# Substitutions in a helical minibinder against ribosomal protein uL16c

The target was uL16c, a protein of the chloroplast large ribosomal subunit, and the binder was an 80-residue design with two helices.

Target sequence: MLSPKRTRFRKQHRGRMKGISSRGNHISFGKYALQALEPAWITSRQIEAGRRAMTRNARRGGKIWVRIFPDKPVTLRPAETRMGSGKGSPEYWVAVVKPGRILYEMGGVTENIARRAISLAASKMPKRTQFIIS

Starting binder: GEEEKEAKREKKIEKALKKVRKEERADIKELRKVFDAYSAAGEKKEGFDEAQAIFDEYVKIFEALQKKYKEKWARVFAIP

Co-folded model of the target and the binder:
Amino acid sequence: MLSPKRTRFRKQHRGRMKGISSRGNHISFGKYALQALEPAWITSRQIEAGRRAMTRNARRGGKIWVRIFPDKPVTLRPAETRMGSGKGSPEYWVAVVKPGRILYEMGGVTENIARRAISLAASKMPKRTQFIIS
Amino acid sequence: GEEEKEAKREKKIEKALKKVRKEERADIKELRKVFDAYSAAGEKKEGFDEAQAIFDEYVKIFEALQKKYKEKWARVFAIP
Repeated sequence: MLSPKRTRFRKQHRGRMKGISSRGNHISFGKYALQALEPAWITSRQIEAGRRAMTRNARRGGKIWVRIFPDKPVTLRPAETRMGSGKGSPEYWVAVVKPGRILYEMGGVTENIARRAISLAASKMPKRTQFIIS
Repeated sequence: GEEEKEAKREKKIEKALKKVRKEERADIKELRKVFDAYSAAGEKKEGFDEAQAIFDEYVKIFEALQKKYKEKWARVFAIP
């Protein structure tokens, strides 16, 4: 039953009307950036992993900016994940990211260093991203 | 019975969840202001050092809030 879907309704569910941000979608600080291509929830752990990967590879003189903020707390109630459990649910915070959002920026390095560092940060992200140059 | 006891516990948990979520949202809203200040400083032509100082403050506050709410959530799910 694949045929009855209305394109307009399906697009509304994927957040297309709200998926494009005019904020944080341009390079502001450095020359190189990692940009989200898909909507995503990026956990604070994933954000930190990407930052550490970039820092480890920036060497001397590199400047790194984090452009996203994990402002959405996510909890799993025991009743929803396991009946009758008294165990605490996982507590983590996520950044809600729309396509076009700049995730990280980098400056003070050569393009080759930036591509490597940002590629490693991209590998920590849950969704597709791209490398961009100012 | 057991069902009534569990239903009472679930009600207490739900009420506590609502209260903790409300507090957490307020604290996150205030922390957002610090992050926005970091972003604004970073947009200045020579604003990297200023932005970095604000980011260091943001990290300290963020880590304190994560610890605070990890403890509050644990208490909610420990309700007898």

The target site included a strand and loop running from K63 to P73, with the aromatic side chains of W65, F69 and nearby W93. Around these lay F29, a helix bearing S44, E48 and R51, and a patch containing T75, R77, P78 and E91.

All structures were predicted, and every binding outcome was computed from them, not measured. Each candidate was compared with its parent, the best design up to that point. Substitutions always refer to binder positions.

## I28N + F48Q

The calculation disfavored I28N + F48Q. In the parent, I28 on helix 1 rested against target F69, D71, P73 and W93, while F48 on helix 2 met target K63 and W65. The candidate could not be placed reliably. Polar amides probably suited these largely nonpolar contacts poorly, though the two effects were not separated.

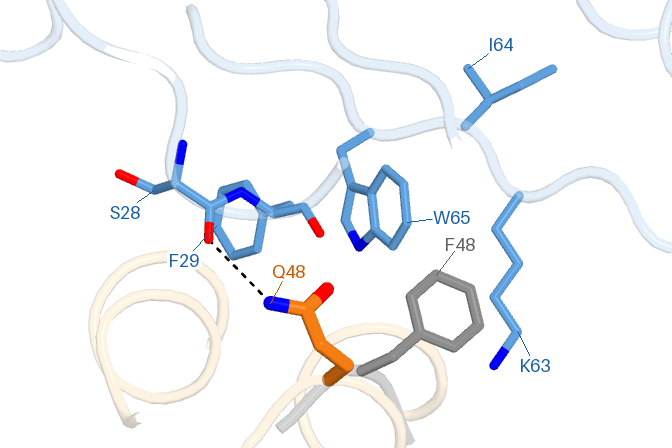
F48Q is shown with the old side chain in gray, the new one in orange, and target residues including K63, I64 and W65 in blue. Only one of the repeated predictions is pictured each time, with dashes for its possible hydrogen bonds; some don't hold up in repeat predictions, and the text doesn't count them.

## E14W

Predicted binding was weaker with E14W. Binder E14, on helix 1, had no consistent contact with the target, and the tryptophan variant gave no dependable binding geometry. The contacts did not explain this result.

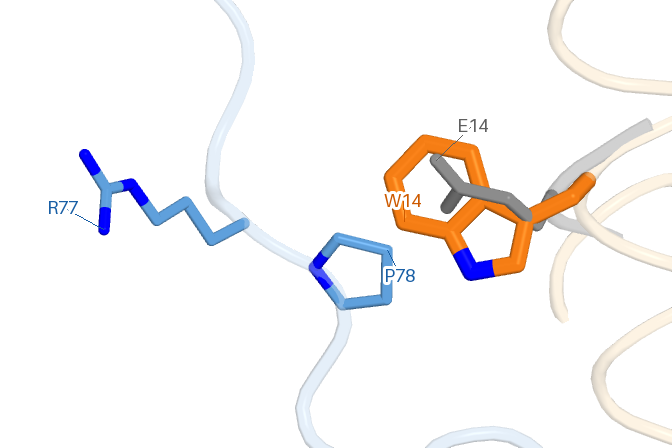
E14W is shown with target R77 and P78.

## R32W + F35M

R32W + F35M was predicted to be severely damaging. On helix 1, R32 had lain against target F69 and formed a salt bridge with target D71, while F35 had covered target R67, I68 and F69. No reliable complex emerged. Tryptophan cannot replace the charge pair, and methionine lacks a flat ring, so either loss may have contributed.

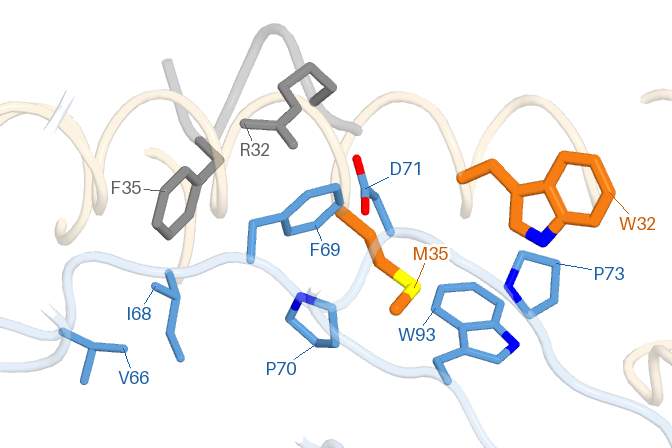
R32W + F35M is overlaid on the parent's pose near target I68, F69 and D71.

## F62D

F62D was expected to reduce affinity sharply. The parent's phenylalanine on helix 2 sat against target S44, P70 and W93, whereas the candidate's placement was uncertain. A short carboxylate would cover little of that surface and might be repelled by nearby target E48.

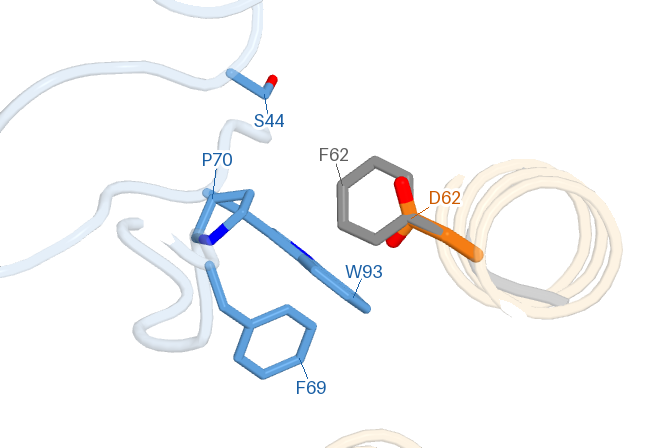
F62D is superimposed on the parent's pose beside target S44, P70 and W93.

## L17D + R32V + S39F

The calculation strongly disfavored L17D + R32V + S39F. Along helix 1, L17 had leaned on target R77, R32 had paired with target D71, and S39 had only grazed target F29. With no trustworthy model of the new complex, the missing charge pair was one plausible cause, alongside lost leucine packing or crowding by phenylalanine.

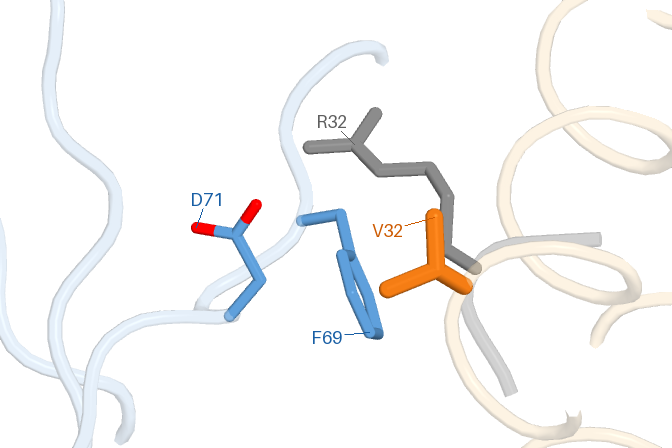
R32V is laid onto the parent's pose with target F69 and D71.

## F62L + W73D + F77D

Predicted binding weakened with F62L + W73D + F77D. Three aromatic contacts on helix 2 were affected: F62 with target S44, P70 and W93; W73 with target T75 and E91; and F77 with target R77, P78 and S89. The candidate had no well-defined pose. Among the possible causes, D73 put a negative charge where tryptophan had donated a hydrogen bond to the acidic target E91.

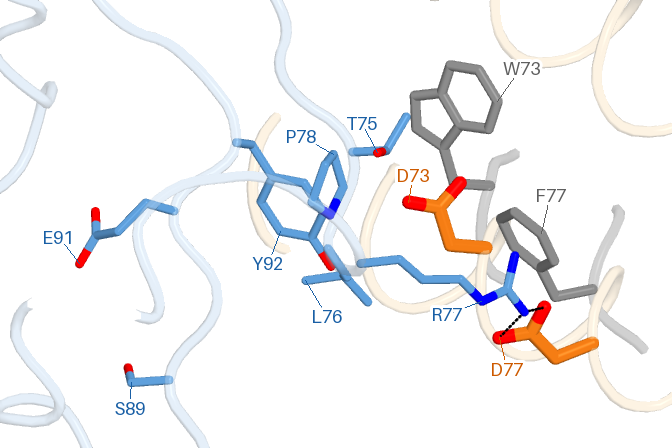
W73D and F77D appear with target T75, R77, P78 and E91.

## E14D + R32L

E14D + R32L was predicted to be damaging. Binder E14 had no steady partner to lose, but leucine at position 32 could not reproduce arginine's salt bridge to target D71. That seemed the likelier cause, although the complex was uncertain and the earlier substitution at position 14 had also been disfavored.

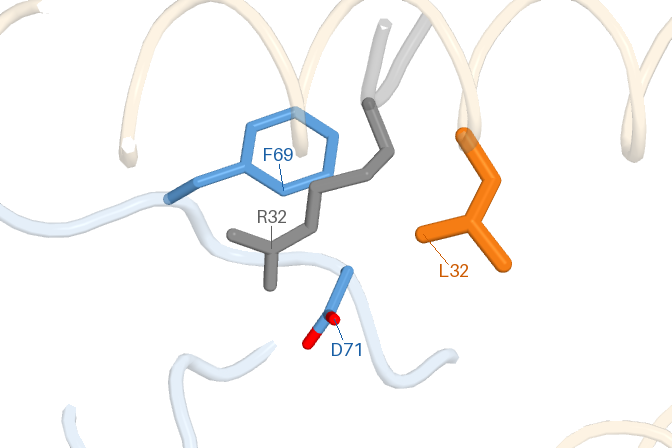
R32L is overlaid on the parent's pose next to target F69 and D71.

## F77Q

F77Q was predicted to be tolerated, ranking about level with the parent. The ring's contacts with target R77, P78 and S89 gave way to a glancing contact with target M83, and the binder shifted. An aromatic residue at this end of helix 2 therefore appeared dispensable. The starting design remained the parent.

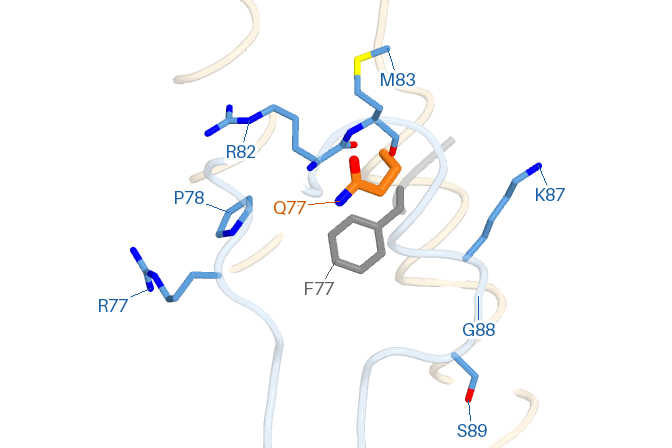
F77Q is shown among target R77, P78, M83 and S89.

## G42A

G42A was disfavored by the calculation. The glycine on helix 1 only brushed target F29, and the alanine variant could not be positioned with confidence. So slight a contact offered no clear explanation for the cost of one methyl group.

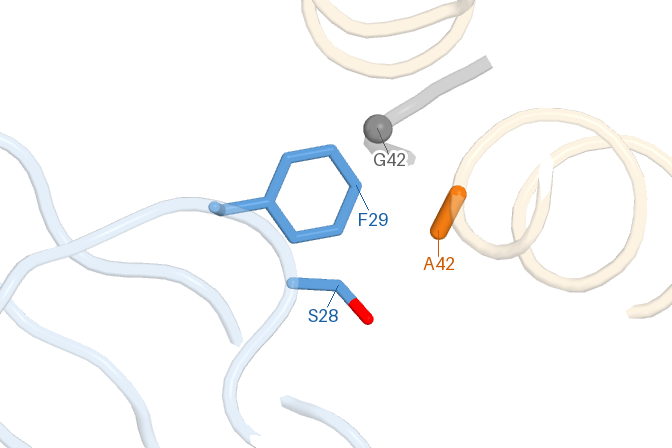
G42A appears beside target S28 and F29.

## F62R

F62R was expected to enhance affinity greatly, and this candidate became the parent. Arginine kept the contact with target W93, gave up those with target S44 and P70, and formed a salt bridge with target E48. The pose shifted, bringing binder L31 against target W93 and binder F35 against target V66. A long, positive side chain could apparently both lie against the indole and reach the acid, which would also fit the poor result with short, negative aspartate.

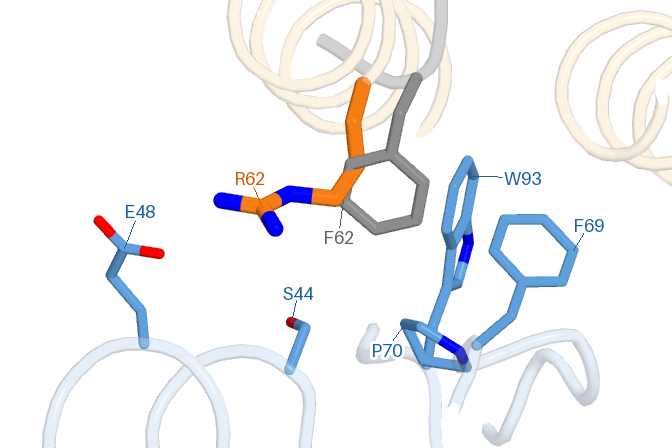
F62R is shown with target S44, E48, P70 and W93.

## F48D

Predicted binding was much weaker when F48D was added to the new parent. Phenylalanine had rested on target K63 and W65, but aspartate found no steady partner. The binder moved, gaining a backbone hydrogen bond from its E43 to target I64 and a contact between its F55 and target E48. However, it lost hydrogen bonds from E24 to target W93 and from Y38 to the target V66 backbone, plus the contact of F35 with target R67. The ring at position 48 thus seemed to hold the wider interface in register.

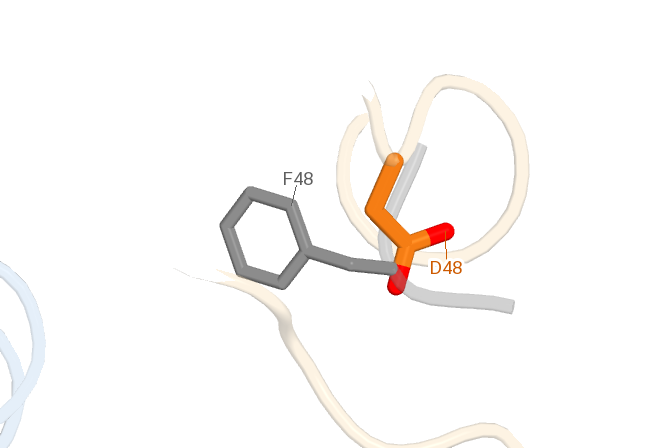
F48D is shown with the parent laid onto the new pose and no target residue near enough to draw.

## F35D

F35D was predicted to be highly damaging. In the parent, F35 spanned target V66, R67, I68 and F69, and without it no convincing complex formed in the model. This stretch probably needed a broad nonpolar partner, despite its positively charged arginine.

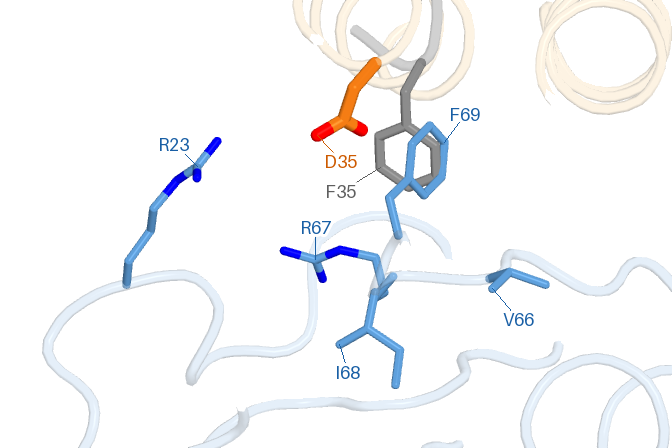
F35D appears with target V66, R67, I68 and F69.

## E10Q

E10Q left predicted binding essentially unchanged and was not carried forward. On helix 1, the parent's E10 formed a salt bridge with target R77, whereas glutamine only skimmed target R77 and E80. The charge pair apparently added little, as is common for salt bridges exposed to water.

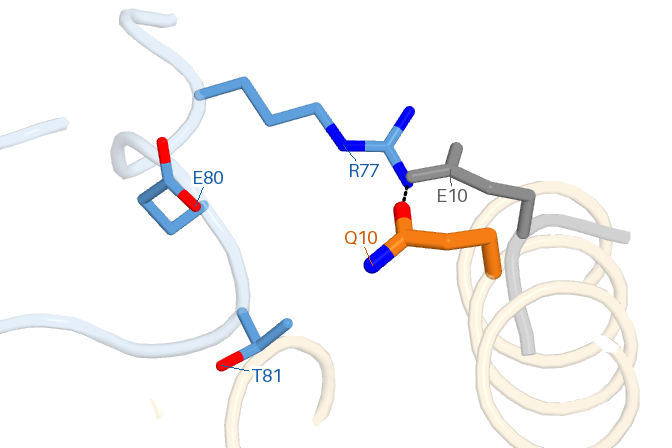
E10Q is shown near target R77, E80 and T81.

## R21E + I28P + F48M

R21E + I28P + F48M was heavily disfavored by the calculation. Binder R21 had scarcely reached target T75, but I28 had fitted against target F69, D71, P73 and W93, and F48 against target K63 and W65. The new binding mode was unresolved. Proline may have distorted helix 1, although its effect could not be separated from the charge reversal or the lost ring.

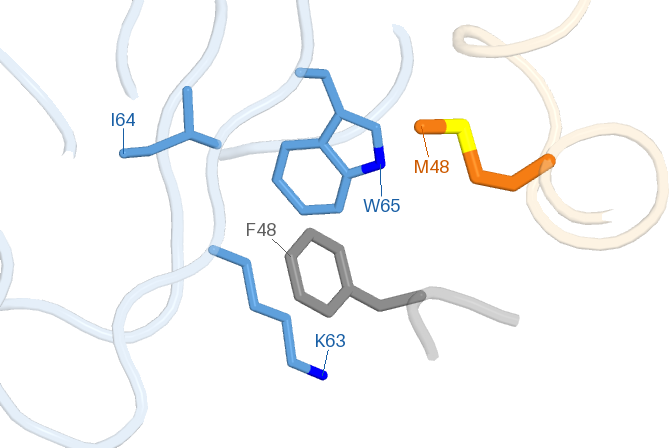
F48M is superimposed on the parent's pose with target K63, I64 and W65.

## F48Y + F55Y

The calculation favored F48Y + F55Y, and both substitutions joined F62R in the parent. The two rings on helix 2 kept their partners, target K63 and W65 for position 48 and target R51 and V66 for position 55. Y48 added a hydrogen bond to the target I64 backbone, and binder Y38 gained packing against target V66. Adding a hydroxyl while preserving the ring plausibly helped, but neither tyrosine was tested alone.

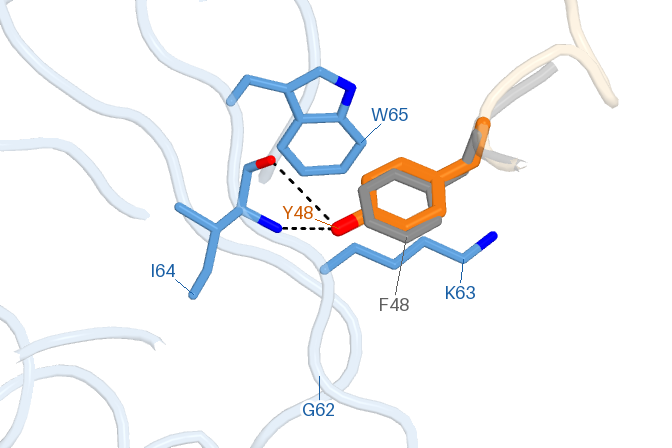
F48Y appears alongside target K63, I64 and W65.

## G42A + L65K + W73K

G42A + L65K + W73K was predicted to be advantageous, and all three were kept. Binder A42 settled against target F29, which glycine had only grazed, and K65 preserved leucine's contact with target W93. Where W73 had simply rested on target E91 in this parent, K73 formed a salt bridge with it and a hydrogen bond to target T75. Binder Y38 lost its packing against target V66.

The new polar contacts offered a reasonable explanation, but no substitution could be credited alone. Since G42A had been disfavored in the starting design, its effect either depended on context or was outweighed here.

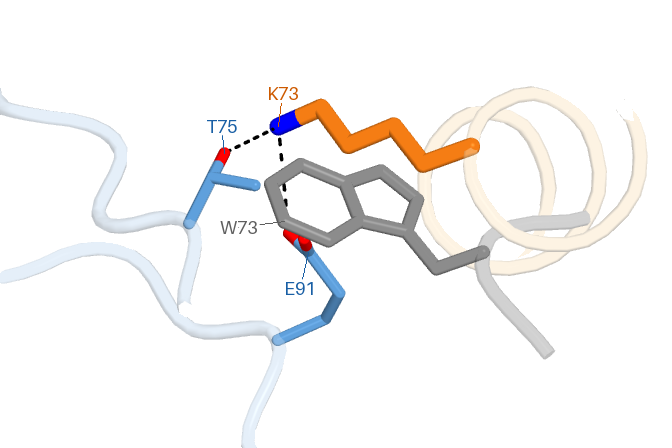
W73K is shown with target T75 and E91.

## G42A + F48Y + F55Y + F62R + L65K + W73K

The best design overall carried these six substitutions. Its predicted binding was far stronger than that of the starting design, and its interface was modelled with confidence.

Final binder: GEEEKEAKREKKIEKALKKVRKEERADIKELRKVFDAYSAAAEKKEGYDEAQAIYDEYVKIREAKQKKYKEKKARVFAIP

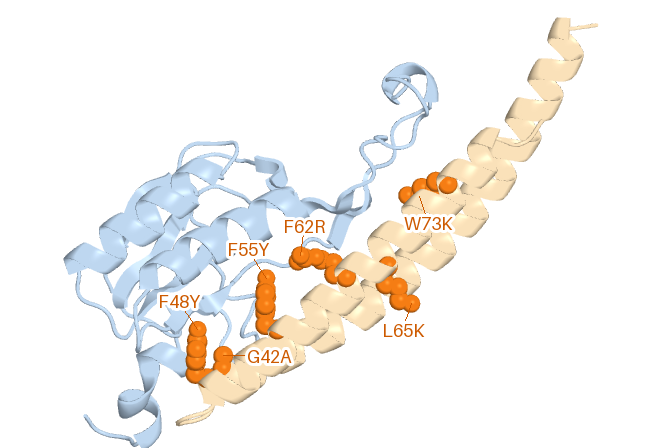
The final complex is shown with the target in pale blue, the binder in pale orange and the substituted side chains as orange spheres.

## What the target wanted from a binder

The predictions favored a nonpolar core, with binder I28, L31, F35 and Y58 gathered around target F69 and the first two also reaching target W93. Polar contacts flanked it: R32 paired with target D71, E24 hydrogen-bonded to target W93, and Y38 to the target V66 backbone. Every candidate lacking R32 was disfavored, though each carried other substitutions.

On helix 2, the calculation preferred an aromatic ring at position 48, with tyrosines at 48 and 55 favored as a pair. Arginine at 62 gave the clearest single gain. In the final model it lay against target S44 and W93 without the salt bridge to target E48, so that bond may not have been its whole contribution. Lysines at 65 and 73, facing target W93 and E91 respectively, were favored together with A42.

The predictions argued most clearly against aspartate at binder positions 35, 48 and 62, and proline within helix 1 remained a likely hazard. Binder positions 10 and 77 were more forgiving, each accepting glutamine with little change in predicted binding.